A minibinder against 6-carboxy-5,6,7,8-tetrahydropterin synthase

The starting design was a helical minibinder of 68 residues, set against a patch of loops and strands on bacterial 6-carboxy-5,6,7,8-tetrahydropterin synthase. Every structure and binding effect described here was computed, not measured.

Target sequence: MGTYLLTVKGHFDAAHHLYDYPGECRELHGHTWDVEVTVEGTQLDEIGIVYDFKSLKDDLASVLADYDHVLINAVVPFDEISPTAENLARVICERLQERVASRVRVSEVAVWESPIARLVYRP

Starting binder sequence: GEEERRLRLARRVYLILRRHGLVAPDFQGFIRDGSALAILLDHAEFVAERDPRYRPVYEEVMREVARQ

Co-folded model of the target and the binder:
């Protein structure tokens, strides 16, 4: 009666700017964004796995590809909401949940904007 | 070739935006291939659309693009 957690990592290189004040545009910054995602499930399949590792890695890569080598502010929904680590983690989580099999739940998305700062979103 | 030309243009656009406080110094390390040009142009347009004070900067950038 346990829960199985599978975690994979991905990354993308992208630029963004944040708003300090209403209507005030700020400097463009570039980052390598590191992402960790965790899915959970309670059932193993016939070969004894909770979810296919390669499938999860490919699903994450597909989500992150839309943000790679772009200005994040120009990509939906970040043309209307600020591309903060908080919003990125939530949007990635939502999009990943749409891609993975419905039998598993995306339970955590972690985003590093830098090597020393980690933001975790749990739906 | 075309990739090298785009990269040189990206560096020139970077300098224009740098003079106007629109790009951080550390972005220079991001200028590794032609994708950097697209990012810088998107940023210049994004800012000019939302803040009329930066429309002359966008026009300066586009003049540089036109010289290529």
């Amino acid at each position: 009666m346990g829960t199985y957690l599978l975690t994979v990592k991905g990354h993308f290189d992208a630029a963004h700017h944040l708003y300090d004040y209403p209507g005030e545009c700020r400097e463009l910054h570039g980052h390598t964004w590191d992402v960790e995602v965790t899915v959970e499930g309670t059932q193993l399949d016939e070969i004894g796995i909770v979810y296919d590792f390669k499938s999860l890695k490919d699903d994450l890569a597909s989500v992150l590809a839309d943000y790679d080598h772009v200005l994040i502010n120009a990509v939906v929904p970040f043309d209307e909401i600020s591309p903060t680590a908080e919003n990125l983690a939530r949007v990635i989580c939502e999009r990943l949940q749409e891609r993975v099999a419905s039998r598993v739940r995306v339970s955590e998305v972690a985003v590093w904007e830098s090597p020393i700062a980690r933001l975790v979103y749990r739906p | 070739g075309e990739e090298e030309r785009r990269l040189r243009l990206a560096r020139r656009v970077y300098l224009i935006l740098r003079r106007h406080g629109l790009v951080a110094p550390d972005f220079q390390g991001f200028i590794r291939d032609g994708s950097a040009l697209a990012i810088l142009l998107d940023h210049a347009e994004f800012v000019a659309e939302r803040d009329p004070r930066y429309r002359p900067v966008y026009e300066e950038v586009m003049r540089e693009v036109a010289r290529q």

A binder loop, L22 to A24, made main-chain hydrogen bonds with target L28. From the second helix, F27 and F30 covered that leucine and the neighbouring strands, at target D13, A14, G30 and H31. The third helix laid S35, I39 and D42 along target H69 to L71, and brought H43 and F46 against target H17. Each round began from the reference, the best design up to that point. Residues below belong to the binder unless marked as the target's.

Round 1 evaluated A24→S/G29→D/H43→Y. A24 had rested on target E27 and H29, G29 had no lasting contact, and H43 had hydrogen-bonded to target H17 while touching target L28. The variant was predicted to bind more weakly than the reference. It could not be placed reliably on the target, so the contacts offered no explanation.

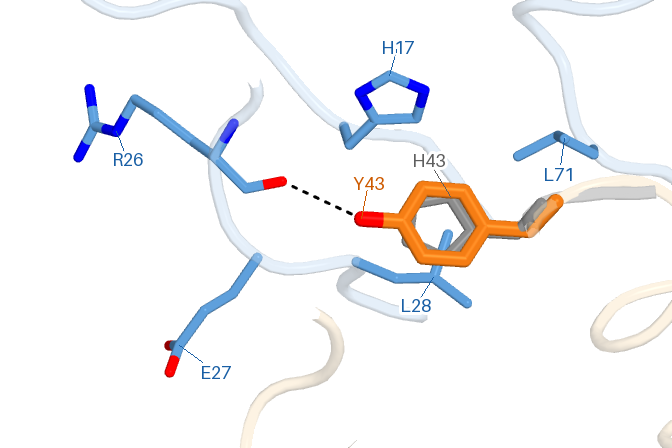
H43→Y beside target H17, R26 and L28, with the old side chain in gray, the new one in orange and target residues in blue. The close-ups each come from a single predicted structure, whose polar contacts are dashed; the discussion ignores those that don't recur across predictions.

Round 2 made F30→E/R32→F/D51→L. F30 had covered the target strands, while in the binder's loops R32 grazed target D13 and D51 had no steady partner. Predicted affinity fell sharply, and no clear binding mode emerged. One plausible cause was the exchange of an aromatic ring for a carboxylate beside the acidic target D13.

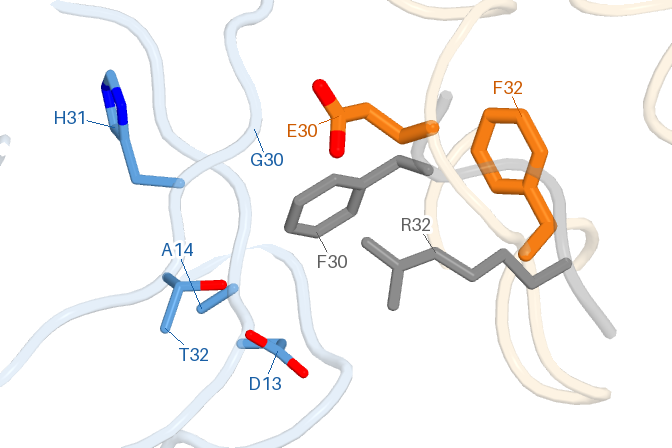
F30→E/R32→F overlaid on the reference pose, near target D13, A14, G30 and H31.

Round 3 introduced A24→I/F27→M, changing the alanine against target E27 and H29 and the ring on target L28 and G30. The computed verdict was severe impairment. The pose became uncertain; a branched side chain may have crowded the loop, or flexible methionine may have been a poor substitute for a flat ring.

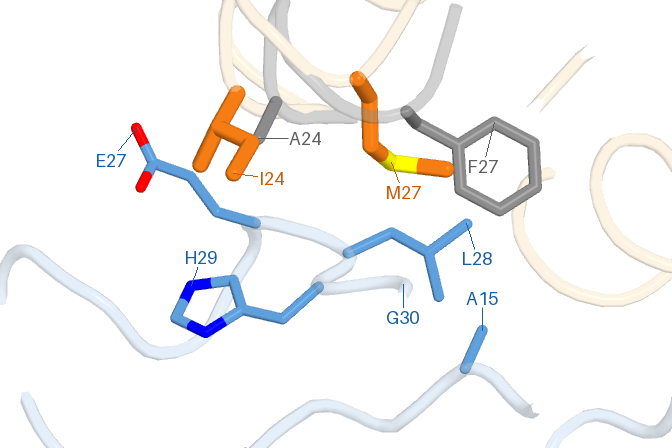
A24→I/F27→M with target E27, L28, H29 and G30.

Round 4 tested A24→F/D26→Q, pairing the same loop alanine with a second-helix aspartate that only brushed target H29. This binder was expected to bind less tightly than the reference. No dependable pose was found, though a phenyl ring might well be hard to fit where the two backbones met.

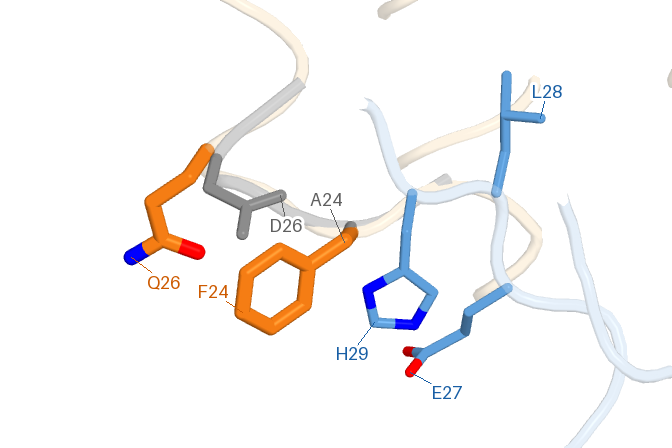
A24→F/D26→Q with target E27, L28 and H29.

In round 5 the replacements were A24→S/L40→V/D42→I. A24 lay against target E27 and H29; on the third helix, L40 just reached target L28 and D42 leaned on target L71. Modelled affinity slipped. S24 and I42 kept their predecessors' contacts, while V40 lost its hold. Elsewhere the binder picked up target R26 and A15, but F27 left target G30, S35 left target H69 and F46 left target N73. This suggested a less favourable seating, which could not be traced to any one replacement.

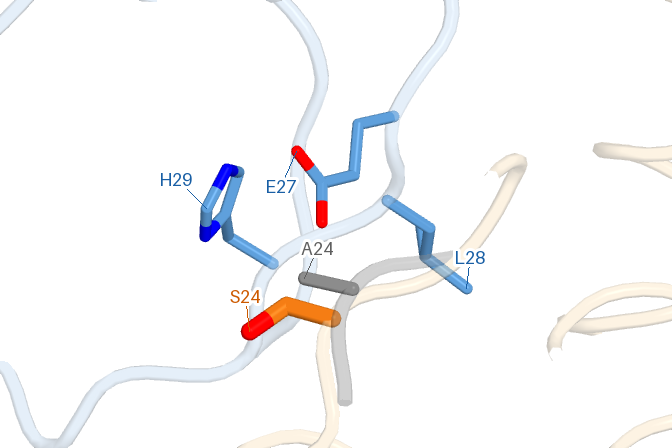
A24→S with target E27, L28 and H29.

Round 6 brought in F46→Y/D51→N. F46 had lain against target H17, Y19 and N73, and D51 had been unengaged. The prediction was for impaired binding. Y46 kept that packing and added a hydrogen bond to target Y19, and N51 skimmed target E24. These contacts did not explain the loss, but an added hydrogen bond evidently guaranteed nothing.

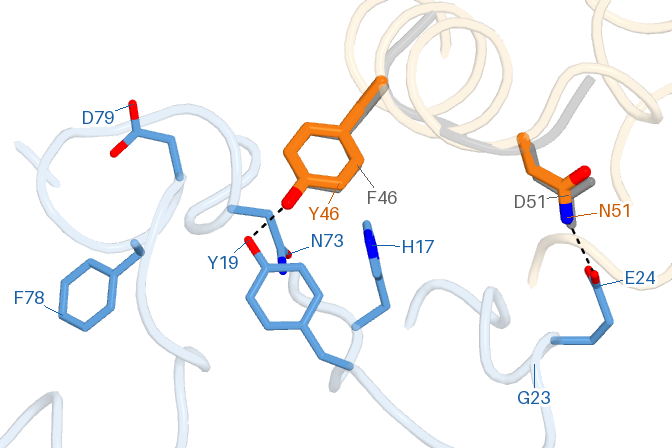
F46→Y/D51→N with target H17, Y19, E24 and N73.

Round 7 evaluated F30→R/I39→V, altering the ring over the target strands and the isoleucine on target H69 and V70. The variant was predicted to bind far more weakly than the reference. It had no well-defined placement. Both replacements gave up hydrophobic surface, and any attraction between arginine and target D13 apparently failed to compensate.

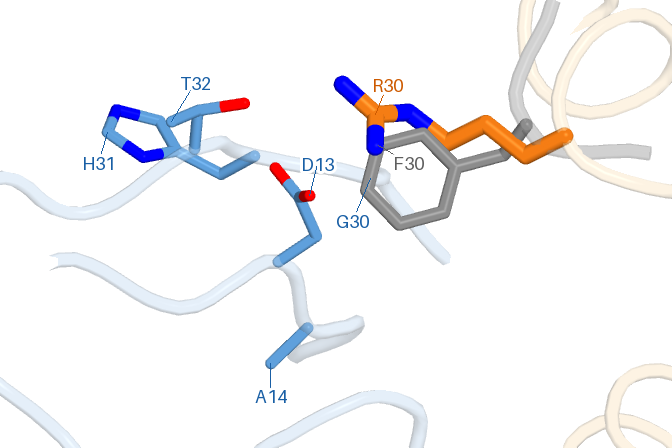
F30→R with target D13, A14, G30 and H31.

Round 8 made V23→L/A24→Y in the loop, where V23 had pressed on target L28 and A24 had bonded to its backbone. Computed affinity dropped steeply. No convincing pose remained, perhaps because the extra bulk kept the two main chains from pairing.

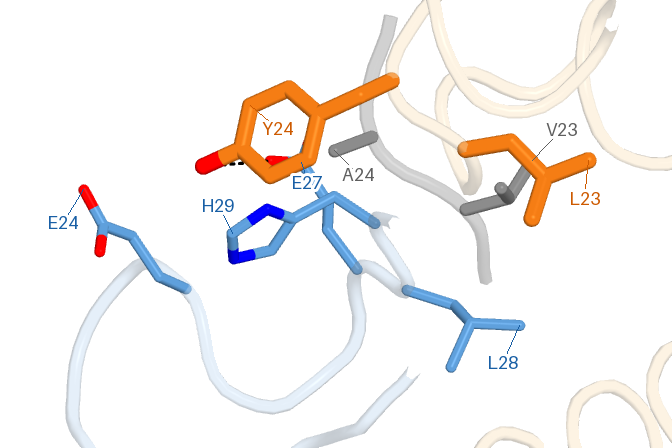
V23→L/A24→Y with target E24, E27, L28 and H29.

Round 9 introduced I39→K/H43→W on the third helix, where I39 had met target H69 and V70, and H43 had met target H17 and L28. The predicted result was a large impairment, with the binding mode unresolved. A charge at a hydrophobic contact, an oversized ring, or both could have been responsible.

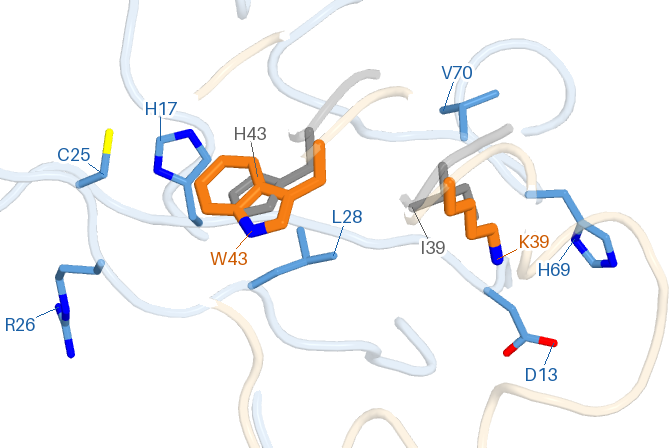
I39→K/H43→W with target H17, L28, H69 and V70.

Round 10 tested Q28→R/E45→R, on the second and third helices, at positions with no persistent target contact. This binder was predicted to bind more strongly than the reference and took its place, carrying both arginines forward. Neither made a steady contact, so the interface did not explain the gain. Longer-range attraction to the target's acidic residues was one possibility.

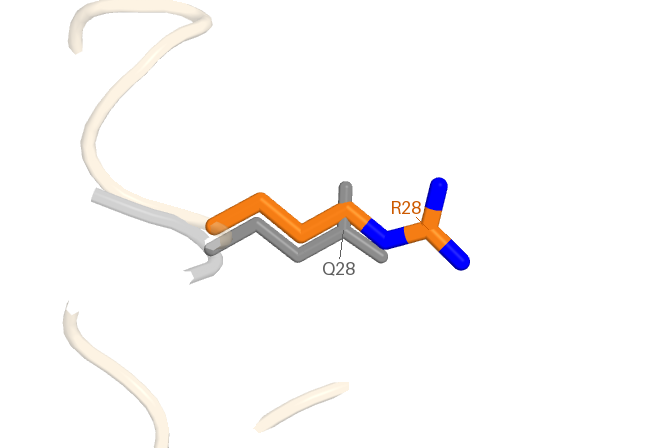
Q28→R, with no target residue near enough to be drawn.

Round 11 made L22→K/V23→N. Both old residues had held target L28, L22 through its backbone and V23 by packing. Expected affinity fell a long way, and the binder could not be positioned with confidence. Polar side chains probably made a poor environment for the target leucine, or unsettled the loop itself.

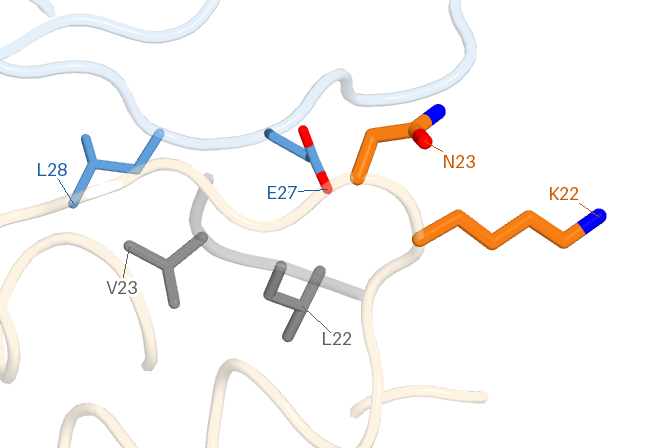
L22→K/V23→N overlaid on the reference pose, beside target E27 and L28.

In round 12, I39→S/L40→A shortened the residue on target H69 and V70 and its neighbour at the edge of target L28. Binding was heavily impaired in the prediction. There was no trustworthy pose, but stripping nonpolar bulk from the third helix was the likely cause.

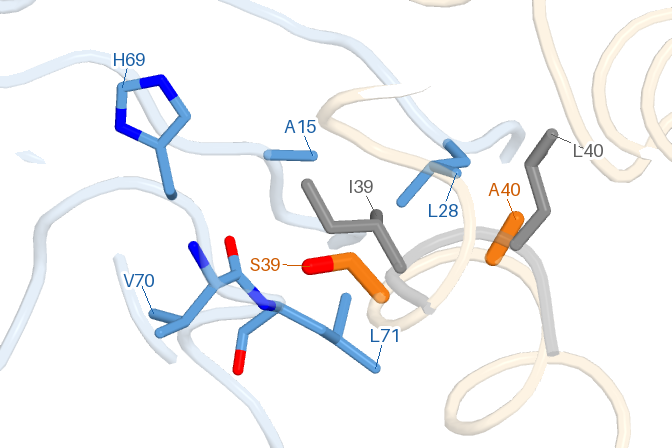
I39→S/L40→A overlaid on the reference pose, near target L28, H69 and V70.

Round 13 evaluated V23→D/D26→H, at the valine on target L28 and the aspartate lightly touching target H29. The variant was computed to bind much more weakly than the reference. Its placement was unclear. A carboxylate would be costly to bury against leucine, although H26 may also have contributed.

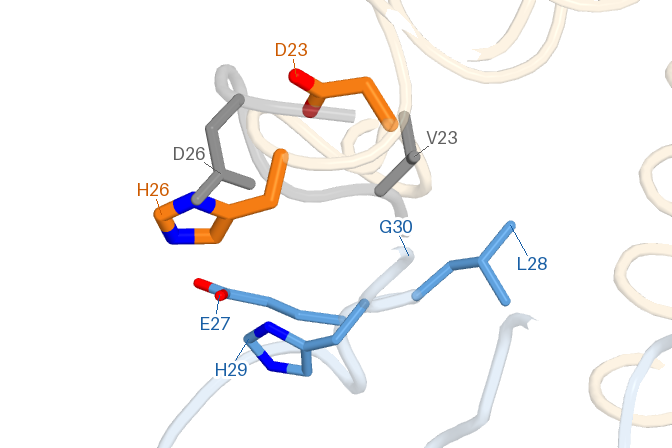
V23→D/D26→H with target E27, L28, H29 and G30.

Round 14 combined R18→A/H43→Y/F46→I. R18, on the first helix, had grazed target E27, H43 had bonded to target H17, and F46 had covered target H17, Y19 and N73. Predicted affinity declined. A18 made no steady contact, while Y43 kept the packing on target H17 and L28 and bonded instead to the backbone of target R26. I46 exchanged its old partners for target A74, and F30 came off target H31. Lost packing may have mattered, but the effects could not be separated.

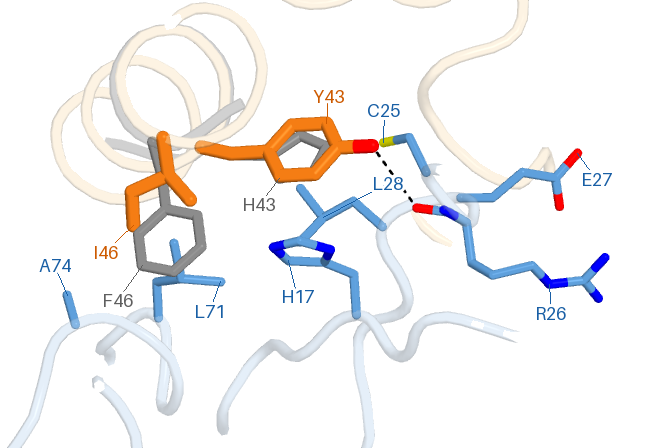
H43→Y/F46→I with target H17, R26, L28 and A74.

Round 15 introduced R32→K/H43→F/D51→H. In the current reference R32 formed a salt bridge with target D13, H43 still bonded to target H17, and D51 had no regular partner. The computed verdict was improvement, and all three replacements entered the reference. K32 gave up the salt bridge, S35 left target H69, and F43 stayed on target H17 and L28 without the hydrogen bond. Meanwhile H51, L22 and V47 closed around target C25. That new packing, with a less polar ring beside target L28, plausibly outweighed the polar interactions surrendered.

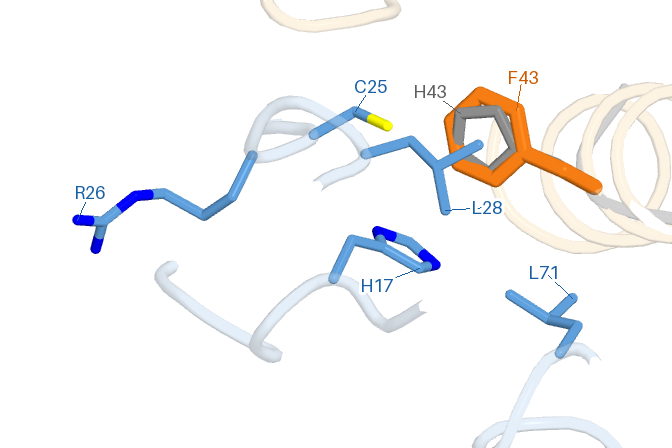
H43→F with target H17, C25, R26 and L28.

Round 16 tested A24→M/F27→I/L40→M. A24 still sat on target E27 and H29, F27 now spanned target A15 and L28 to G30, and L40 was marginal to target L28. This binder was predicted to bind far less tightly than the reference, and it found no definite pose. As in round 3, a larger residue at 24 came with loss of the ring at 27, and either might have done the damage.

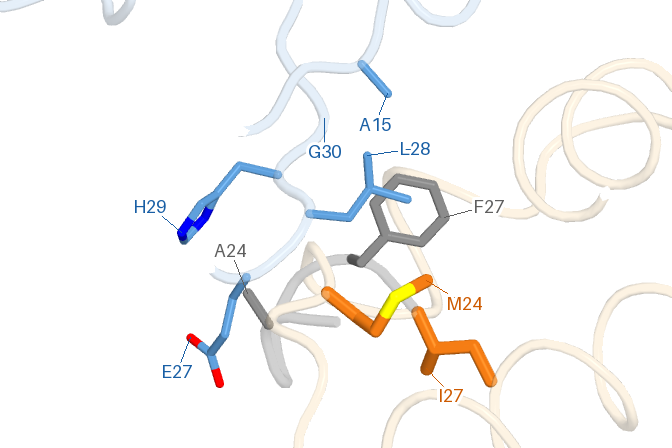
A24→M/F27→I overlaid on the reference pose, with target A15, E27, L28, H29 and G30.

Round 17 made G21→N/F30→R/Y54→I. G21 in the loop and Y54 on the fourth helix had only glanced off target E27 and C25, respectively, whereas F30 lay across the target strands. Modelled affinity plunged, leaving no reliable complex to inspect. Given rounds 2 and 7, removal of F30 was the leading suspect.

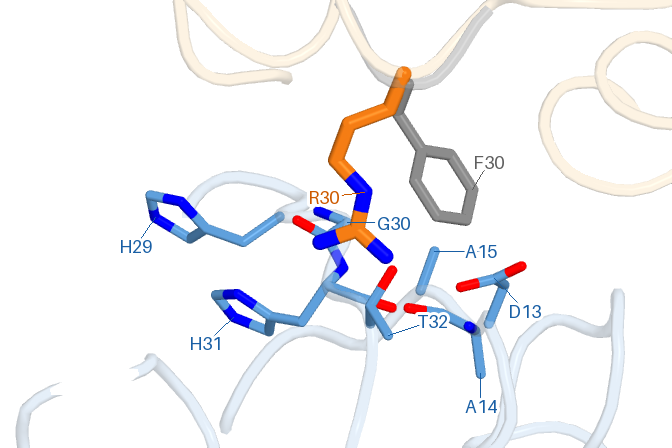
F30→R overlaid on the reference pose, near target D13, A14, G30 and H31.

Round 18 introduced G21→H/A24→L, enlarging two small loop residues, the glycine just within reach of target E27 and the alanine against target E27 and H29. The calculation indicated a major impairment. The pose was again undetermined, with crowding at the loop a reasonable guess.

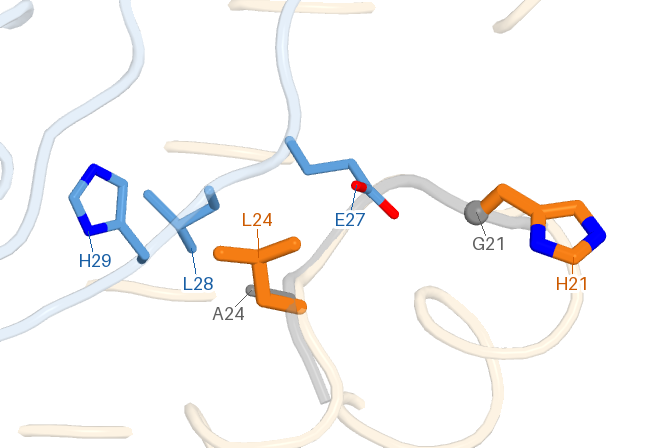
G21→H/A24→L with target E27, L28 and H29.

Round 19 evaluated D42→L/F46→L. Both old residues had touched target L71, and F46 also lay on target H17, Y19 and N73. The variant was predicted to bind more strongly than the reference, and both leucines were kept. L42 rested on target L71, which L46 only brushed. S35 regained target H69, R50 reached target Y19, and H51 bonded to the backbone of target E24, while F30 lost target H31 and I39 lost target H69. Leucine probably suited target L71, and a smaller residue at 46 may have let the helix resettle. Yet isoleucine at either position had appeared in losing variants, so side-chain shape or the accompanying replacements presumably mattered too.

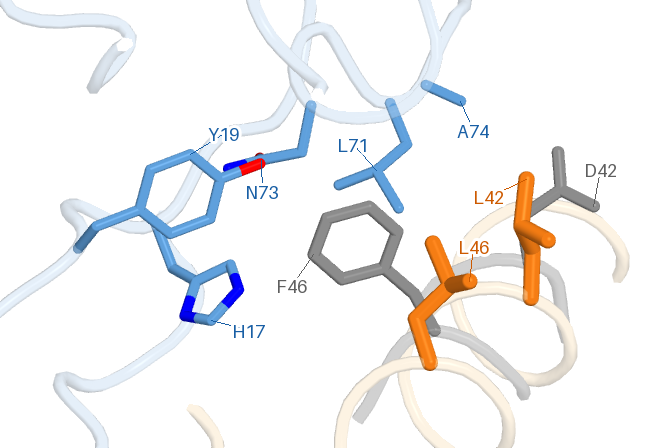
D42→L/F46→L with target H17, Y19, L71 and N73.

The best design overall carried Q28→R/R32→K/D42→L/H43→F/E45→R/F46→L/D51→H. It was predicted to bind far better than the starting design, through a confidently modelled interface.

Final binder sequence: GEEERRLRLARRVYLILRRHGLVAPDFRGFIKDGSALAILLLFARLVAERHPRYRPVYEEVMREVARQ

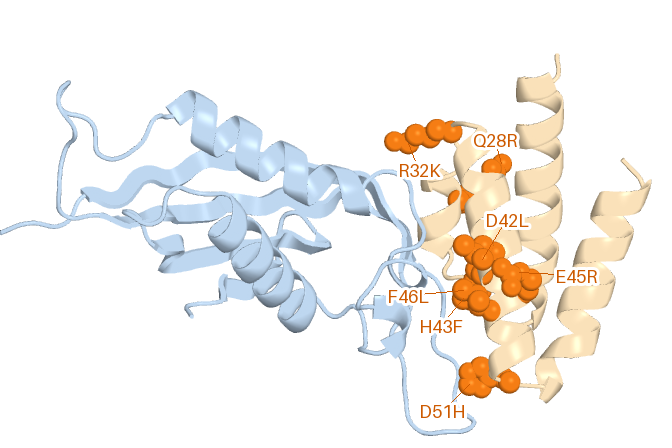
The whole final complex, with the target in pale blue, the binder in pale orange and side chains that differ from the start as orange spheres.

Taken together, the predictions favoured a binder built around target L28, with L22 and A24 pairing with its backbone, V23 packing against it, and phenylalanines at 27 and 30 extending over the adjacent strands. Along the third helix they favoured nonpolar side chains: I39 on target V70, L42 on target L71, and F43 on target H17 and L28. Packing around target C25 by L22, V47 and H51 also accompanied a gain, as did leucine at 46 and arginines outside the interface at 28 and 45.

The predictions went against variants that enlarged A24, replaced V23, removed the ring at 27 or 30, shortened or charged I39, or put tyrosine or tryptophan at 43. Because replacements always came in groups, these were trends and not isolated effects. On the whole, the models preferred a compact loop and well-fitted hydrophobic packing to added bulk or an extra side-chain hydrogen bond.